User: My target is RelE, a bacterial translation repressor, and my binder is a nanobody.

Target sequence: MSYTVVLTNPAKKQIRKLPRSVQEQIIFMLEGLSEDPRPYHSTKLVGHQTAWRIKVGQYRVIYDIFDAELVVSVVRAAHRREVYR

Starting nanobody: QVQLVESGGGSVQAGGSLRLSCAASGYTYSIRSYGWFRQAPGKEREGVAALLVLTGSTYYADSVKGRFTVSLDNAKNTVYLQMNSLKPEDTALYYCAADSILLYLSIRPEDYEYWGQGTQVTVSA

Predicted structure:
């Protein structure tokens, strides 16, 4: 069963500002979420129904999982110091 | 970065066929998606077809569905648009677009980072 991974407009803008190598690392990881939206190294965010976090180097990617729709919605991608702003 | 060059445009009578090509060069292994767009004089650019590199999945605007086919030769980094049963309303400048982070099918122009300069298609009655 395969999930569609979509980027919100804010997440897309954030990813485009990152170094190209970081963009590639993030996109490669996001492709994997289509087959497994909850990989071992991901973390469910406390206090959120659907939100998860995954680390990519110094960067953090925040996404929502919608199991009924088979959608992963990427909502934020930022340096670990800035991801909760 | 990535450069896109369209070719294959021209003039054809209604009912005819044309095949457009879009050759990608540069940092092409990063491309995740391709799209075909068109713009007639005095109109906004509109999406025609999209393709995801990883899965080969495709999507078409209703106005061209069943008449146009997008395909990819990944070894040549070349995407094609086969246009059959052409109508005068298909007359437009056709653009190839590509993107490195788009992981879903889209025919929205704002979702694409890289653009070709376009190739003209003219369909006479």
């Amino acid at each position: 069963m395969s999930y569609t991974v979509v980027l919100t407009n804010p997440a897309k803008k954030q990813i485009r500002k990152l170094p190209r190598s970081v963009q590639e690392q993030i996109i490669f990881m996001l492709e994997g979420l289509s087959e497994d939206p909850r990989p071992y190294h991901s973390t469910k965010l406390v206090g959120h129904q659907t939100a998860w976090r995954i680390k990519v180097g110094q960067y953090r990617v925040i996404y929502d999982i919608f199991d009924a729709e088979l959608v992963v919605s990427v909502v934020r991608a930022a340096h670990r110091r800035e991801v909760y702003r | 970065q990535v450069q896109l060059v369209e070719s294959g445009g021209g003039s054809v009578q209604a009912g005819g066929s044309l095949r457009l090509s879009c050759a990608a060069s540069g940092y092409t292994y990063s491309i995740r998606s391709y799209g075909w767009f068109r713009q007639a004089p005095g109109k906004e650019r509109e999406g025609v077809a999209a393709l995801l590199v990883l899965t080969g999945s495709t999507y078409y605007a209703d106005s061209v569905k069943g008449r146009f086919t997008v395909s990819l030769d990944n070894a040549k980094n070349t995407v094609y648009l086969q246009m059959n049963s052409l109508k005068p309303e298909d007359t437009a400048l056709y653009y190839c677009a590509a993107d490195s982070i788009l992981l879903y099918l889209s025919i929205r122009p704002e979702d694409y980072e890289y653009w070709g300069q376009g190739t003209q298609v003219t369909v006479s009655a």

What is the site like?

Expert: It spans a strand and neighboring helices of RelE, where hydrophobic side chains lie among basic and acidic ones. All structures and binding effects here are computed, not measured. Numbering runs sequentially along each chain, without an antibody scheme. Mutations are always in the nanobody, and each design is compared with the template, the best design so far.

User: What does Tyr114→Ile do in CDR3? The tyrosine hydrogen-bonds to RelE's Arg20.

Expert: Predicted binding is essentially unchanged, so the template stays. Ile114 makes no lasting contact, and the nanobody's Glu113 loses its salt bridge to Arg20. New packing, by its Tyr27 on Arg20 and Glu113 on RelE's Arg16, may compensate.

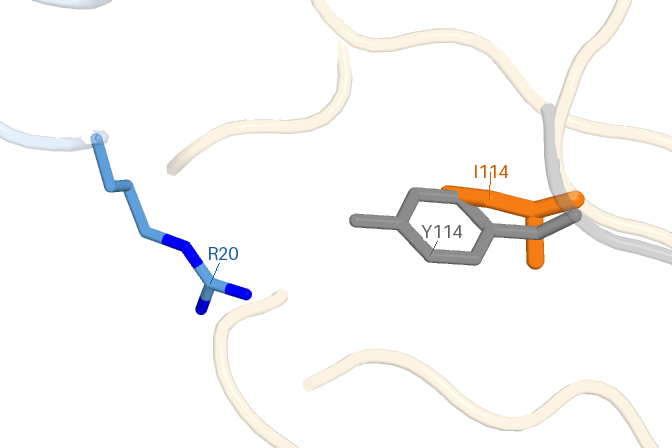
Tyr114→Ile near Arg20, with the old side chain gray, the new one orange and target residues blue. In every panel, a dashed line is a polar contact in that particular model; the text goes by what most predictions agree on, which may be fewer bonds.

User: What about Leu103→Phe, Arg108→Gln and Glu113→Tyr, all in CDR3? Leu103 packs against RelE's Val5, Leu30 and Glu31, Arg108 sits near its like-charged Lys12, and Glu113 pairs with its Arg16 and Arg20.

Expert: The calculation disfavors this design. Phe103 additionally reaches RelE's Leu7 and Ile27, and Gln108 makes no steady contact. Tyr113 only rests against Arg16, and the nanobody's Arg32 loses its bridge to Glu31. The lost charge pairs may outweigh the added packing.

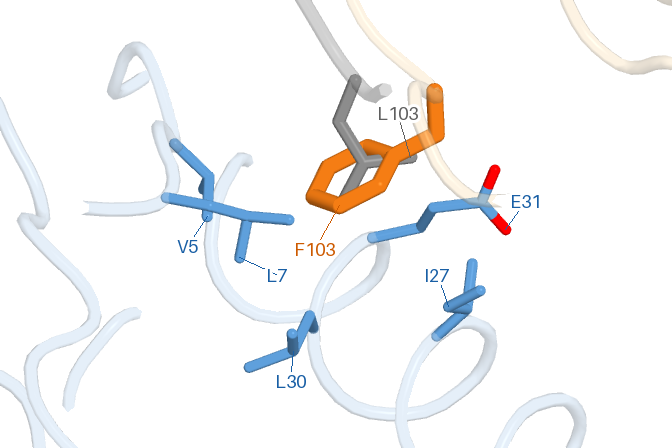
Leu103→Phe with RelE's Val5, Leu7, Ile27, Leu30 and Glu31.

User: And Arg32→Lys, Tyr104→Lys and Glu113→Trp? Arg32, in CDR1, bridges RelE's Glu24 and Glu31 and lies against Ile27. Tyr104, in CDR3, packs on its Val6, and Glu113 pairs with the two arginines.

Expert: This is predicted to bind far worse, with no reliable placement on RelE. Tryptophan cannot form Glu113's salt bridges, and lysine may not span both glutamates as arginine does, but the effects cannot be separated.

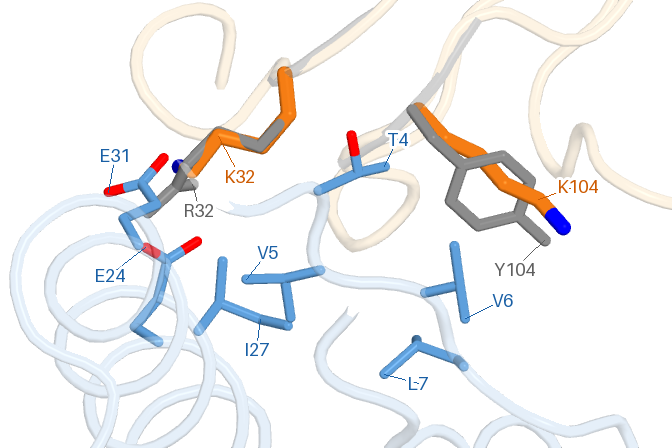
Arg32→Lys and Tyr104→Lys overlaid on the template's pose, near RelE's Val6, Glu24 and Glu31.

User: How do Asp99→Glu, Tyr104→Trp and Asp111→Trp fare in CDR3? The old residues contact RelE's Arg16, Val6 and Lys12 respectively, the aspartates through salt bridges.

Expert: They are strongly disfavored, and the binding geometry becomes uncertain. Glu99 keeps the charge but lengthens its reach, while Trp111 removes Lys12's acidic partner. Either change, or the added bulk, could be responsible.

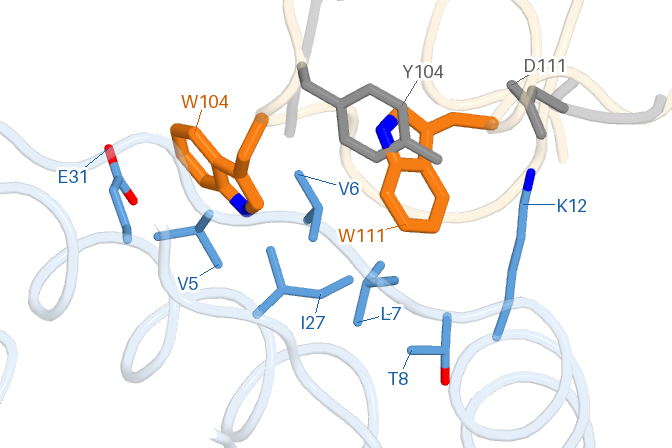
Tyr104→Trp and Asp111→Trp around RelE's Val6, Leu7 and Lys12.

User: What about Asp99→Ala alone, at the salt bridge to RelE's Arg16?

Expert: Predicted binding is much worse, and no convincing complex emerges. This single mutation shows that Asp99 matters, probably because its carboxylate anchors CDR3 to Arg16.

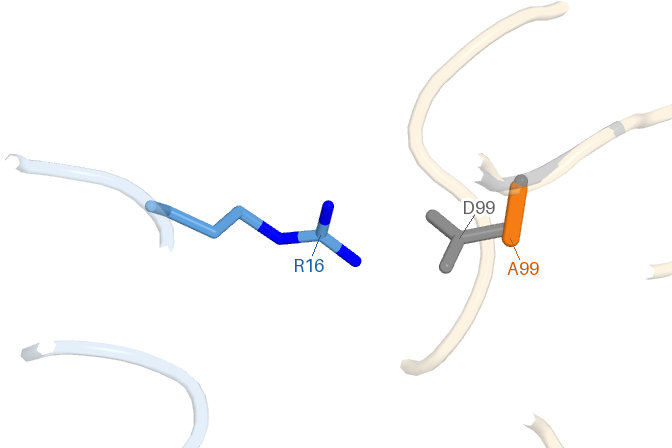
Asp99→Ala overlaid on the template's pose, beside RelE's Arg16.

User: And Tyr114→Gln, at the hydrogen bond to RelE's Arg20?

Expert: The calculation is indifferent, and the template remains the starting design. Like isoleucine, glutamine finds no steady partner, and Glu113 again trades its Arg20 bridge for packing on Arg16. The tyrosine's hydrogen bond appears dispensable.

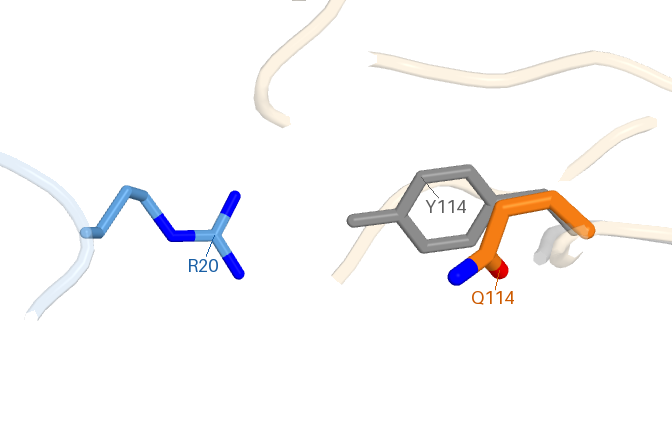
Tyr114→Gln beside RelE's Arg20.

User: Consider Ile101→Val, Leu103→Tyr and Asp111→Ser. Ile101, in CDR3, nestles among RelE's Leu7, Lys12, Ile15, Arg16 and Ile27. Leu103 touches its Val5, Leu30 and Glu31, and Asp111 pairs with its Lys12.

Expert: The combination is heavily disfavored and yields no dependable pose. Valine may underfill the hydrophobic patch, tyrosine may crowd it, and serine gives up a charge pair. None is tested separately.

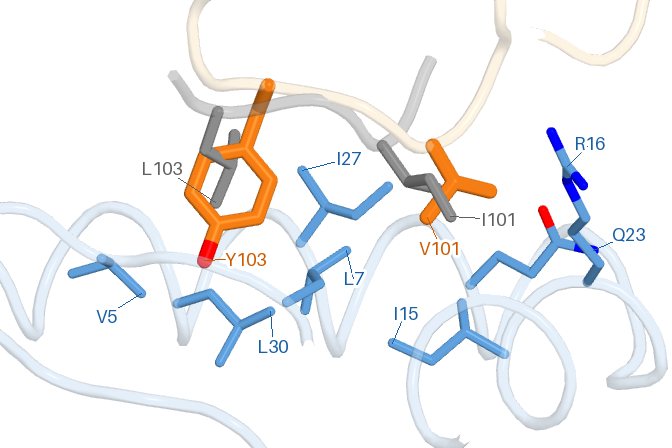
Ile101→Val and Leu103→Tyr among RelE's Val5, Leu7, Ile15, Ile27 and Leu30.

User: What does Leu103→Arg do by itself, where leucine meets RelE's Val5, Leu30 and Glu31?

Expert: It is predicted to bind far worse, leaving the nanobody without a settled position. Although Glu31 offers an opposite charge, placing a charged group against Val5 and Leu30 probably costs too much.

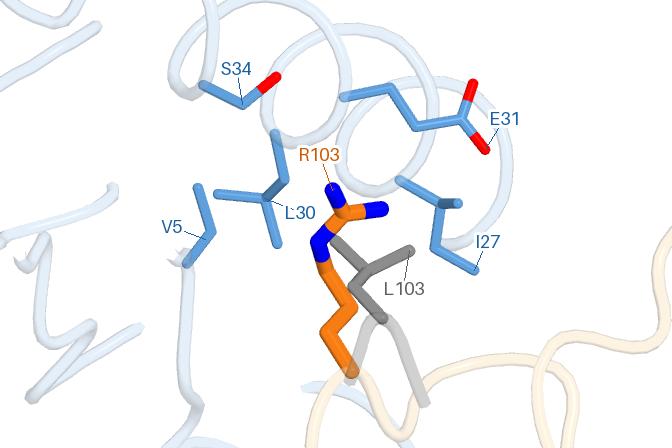
Leu103→Arg with RelE's Val5, Leu30 and Glu31.

User: And Leu103→Phe, Tyr104→Arg and Arg108→Lys? The old residues lie by RelE's Val5 patch, Val6 and Lys12 respectively.

Expert: The calculation strongly disfavors them and gives no trustworthy pose. Phe103 docks in an earlier design, so it is unlikely to be the whole cause. Extra positive charge near a basic surface may contribute.

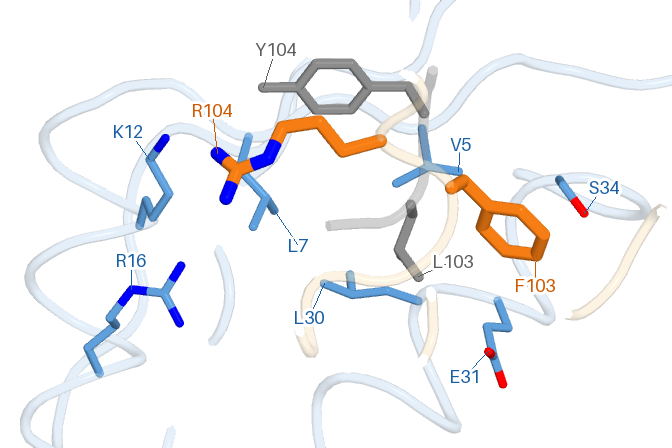
Leu103→Phe and Tyr104→Arg overlaid on the template's pose, near RelE's Val5, Leu7 and Lys12.

User: What about Ser30→Asn, Leu54→Arg and Tyr104→Ser? Ser30, in CDR1, grazes RelE's Glu24, Leu54 in CDR2 has no steady partner, and Tyr104 packs on RelE's Val6.

Expert: This design is favored and becomes the template. Asn30 hydrogen-bonds to Glu24 and packs against it, Arg54 brushes RelE's Glu31 and Ser34, and Ser104 only skims Val5 and Val6. The nanobody's Arg108 also gains a hydrogen bond to RelE's Asn9. Better pairing with the acidic helix plausibly helps, though no single mutation can be credited.

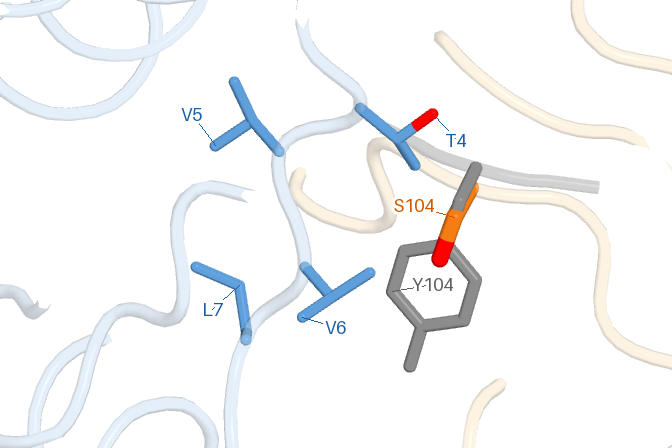
Tyr104→Ser beside RelE's Thr4, Val5, Val6 and Leu7.

User: How does Leu103→Ile fare against RelE's Val5, Leu30 and Glu31?

Expert: It is predicted to bind better and is carried forward. Isoleucine touches the same residues, so the contacts do not explain the gain. Its branching may fit the surface more closely or steady the loop.

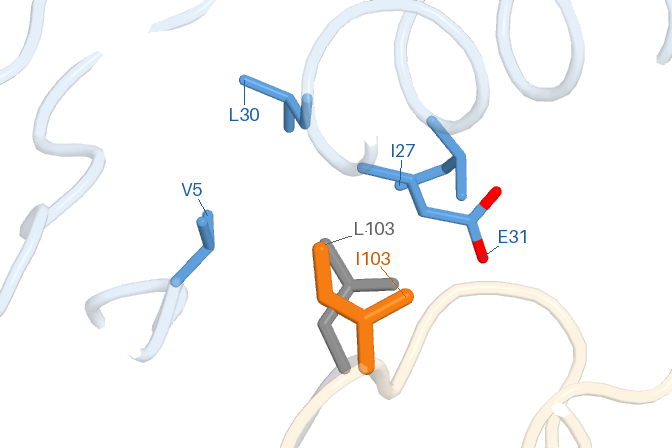
Leu103→Ile with RelE's Val5, Ile27, Leu30 and Glu31.

User: Consider Arg32→Phe, Arg54→Tyr and Asp111→Trp. Arg32 bridges RelE's Glu24 and Glu31, Arg54 now leans on Glu31, and Asp111 pairs with RelE's Lys12 and makes a backbone hydrogen bond with its Arg16.

Expert: Predicted binding is worse, so the template stands. The nanobody docks differently: Phe32 meets RelE's Leu7 and Lys12, Tyr54 its Gln23, Glu24 and Ile27, and Trp111 its Thr4, Val6 and Val71. The lost charges probably help set the original orientation.

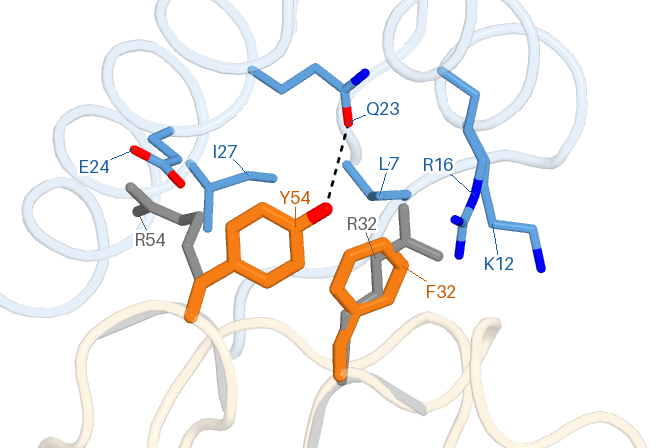
Arg32→Phe and Arg54→Tyr near RelE's Leu7, Lys12, Gln23 and Ile27, with the template overlaid on this design's pose.

User: And Thr55→Ser, Ser57→Ile and Tyr114→Asp? The first two, in CDR2, make no lasting contact, while Tyr114 hydrogen-bonds to RelE's Arg20.

Expert: The calculation favors this set, making it the new template. None of the new side chains holds a steady contact, but the nanobody's Tyr29 now packs on RelE's Arg20 and Glu24, and its Arg32 on Glu31. The benefit seems indirect, perhaps from loop adjustment or added negative charge near Arg20.

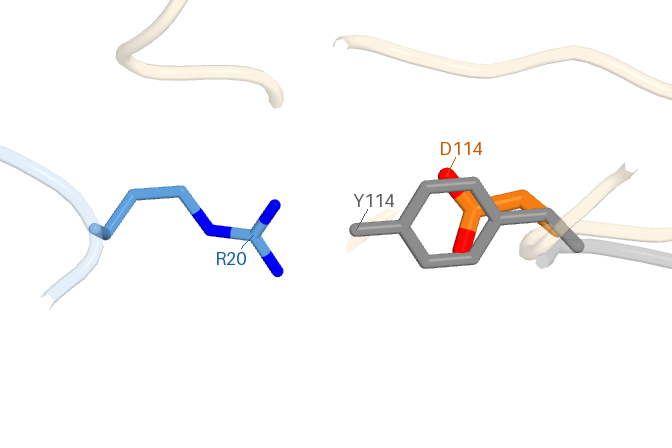
Tyr114→Asp near RelE's Arg20.

User: What about Tyr29→Gly, Asp99→Gly and Ser104→Gly? Tyr29, in CDR1, rests on RelE's Arg20 and Glu24, Asp99 bridges its Arg16, and Ser104 skims its Val5 and Val6.

Expert: This is predicted to bind much worse, with no credible docking. Losing Asp99 could suffice, as the alanine mutation suggests, and the glycines may also loosen both loops.

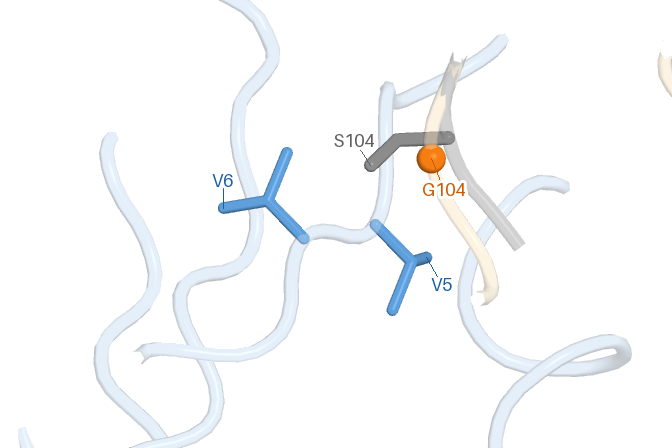
Ser104→Gly overlaid on the template's pose, by RelE's Val5 and Val6.

User: And Asp99→Asn, Ser100→Arg and Ser104→Gln? Asp99 pairs with RelE's Arg16, Ser100 in CDR3 hydrogen-bonds to its Arg20, and Ser104 lightly touches its strand.

Expert: They are sharply disfavored. Asn99 has no steady partner, Arg100 approaches the like-charged Arg20, and Tyr29 loses its packing. Gln104 packs on RelE's Val6 and hydrogen-bonds to the Leu7 backbone, which apparently cannot offset the poorer charge match.

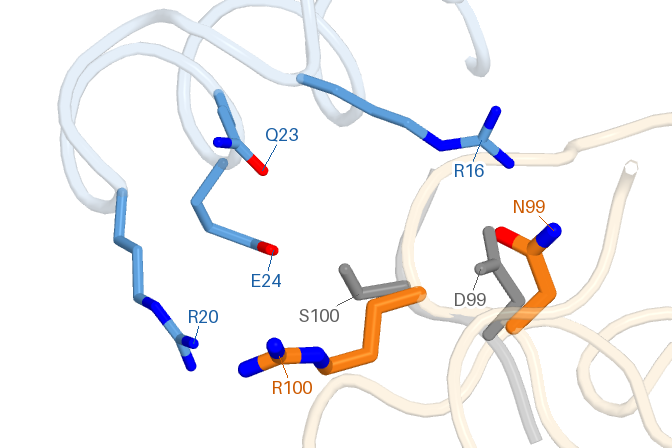
Ser100→Arg and Asp99→Asn near RelE's Arg16 and Arg20.

User: How about Tyr29→Asp, Arg54→Phe and Ser100→Ala? Tyr29 lies on RelE's Arg20 and Glu24, Arg54 now forms a salt bridge with its Glu31, and Ser100 hydrogen-bonds to Arg20.

Expert: Predicted binding is far worse. Asp29 and Phe54 make no steady contact, and Ala100 merely grazes RelE's Ile27. The nanobody's Arg32 and Glu113 also lose their bridges to Glu24 and Arg20, so the polar network seems to weaken broadly.

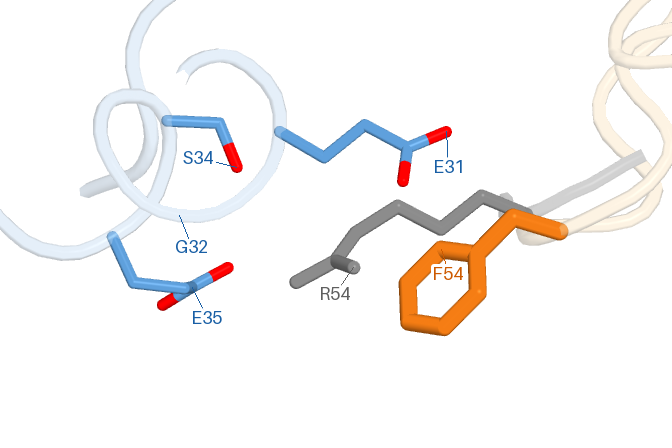
Arg54→Phe near RelE's Glu31, Gly32, Ser34 and Glu35.

User: Which design is best overall?

Expert: The template carrying Ser30→Asn, Leu54→Arg, Thr55→Ser, Ser57→Ile, Leu103→Ile, Tyr104→Ser and Tyr114→Asp. It is predicted to bind far better than the starting nanobody, with a confidently modelled interface.

Final sequence: QVQLVESGGGSVQAGGSLRLSCAASGYTYNIRSYGWFRQAPGKEREGVAALLVRSGITYYADSVKGRFTVSLDNAKNTVYLQMNSLKPEDTALYYCAADSILISLSIRPEDYEDWGQGTQVTVSA

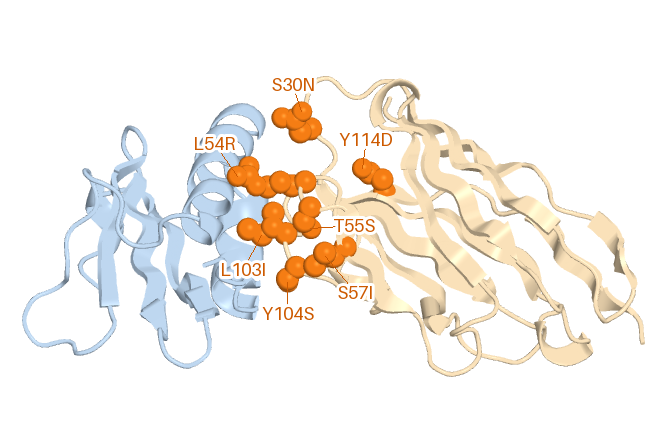
The final complex, with RelE pale blue, the nanobody pale orange and side chains that differ from the start as orange spheres.

User: What does RelE want from a binder?

Expert: The predictions favor an aliphatic center flanked by matched charges. The nanobody's Ile101 sits among RelE's Leu7, Ile15 and Ile27, and isoleucine is preferred to leucine at position 103, against Val5.

On RelE's basic side, they favor Asp99 against Arg16, the best-supported charge pair. Asp111 faces Lys12, Glu113 bridges Arg16 and Arg20, and Ser100 hydrogen-bonds to Arg20. On the acidic side, the nanobody's Arg32, Arg54 and Asn30 engage Glu24 and Glu31, with Tyr29 packing between Arg20 and Glu24. Support for these other positions comes from contacts and combined mutations, so it is less certain. Positions 104 and 114 need not be aromatic.

The predictions advise against removing Asp99's carboxylate or putting arginine at 103. More tentatively, they disfavor adding positive charge beside RelE's arginines and trading salt bridges for aromatic bulk.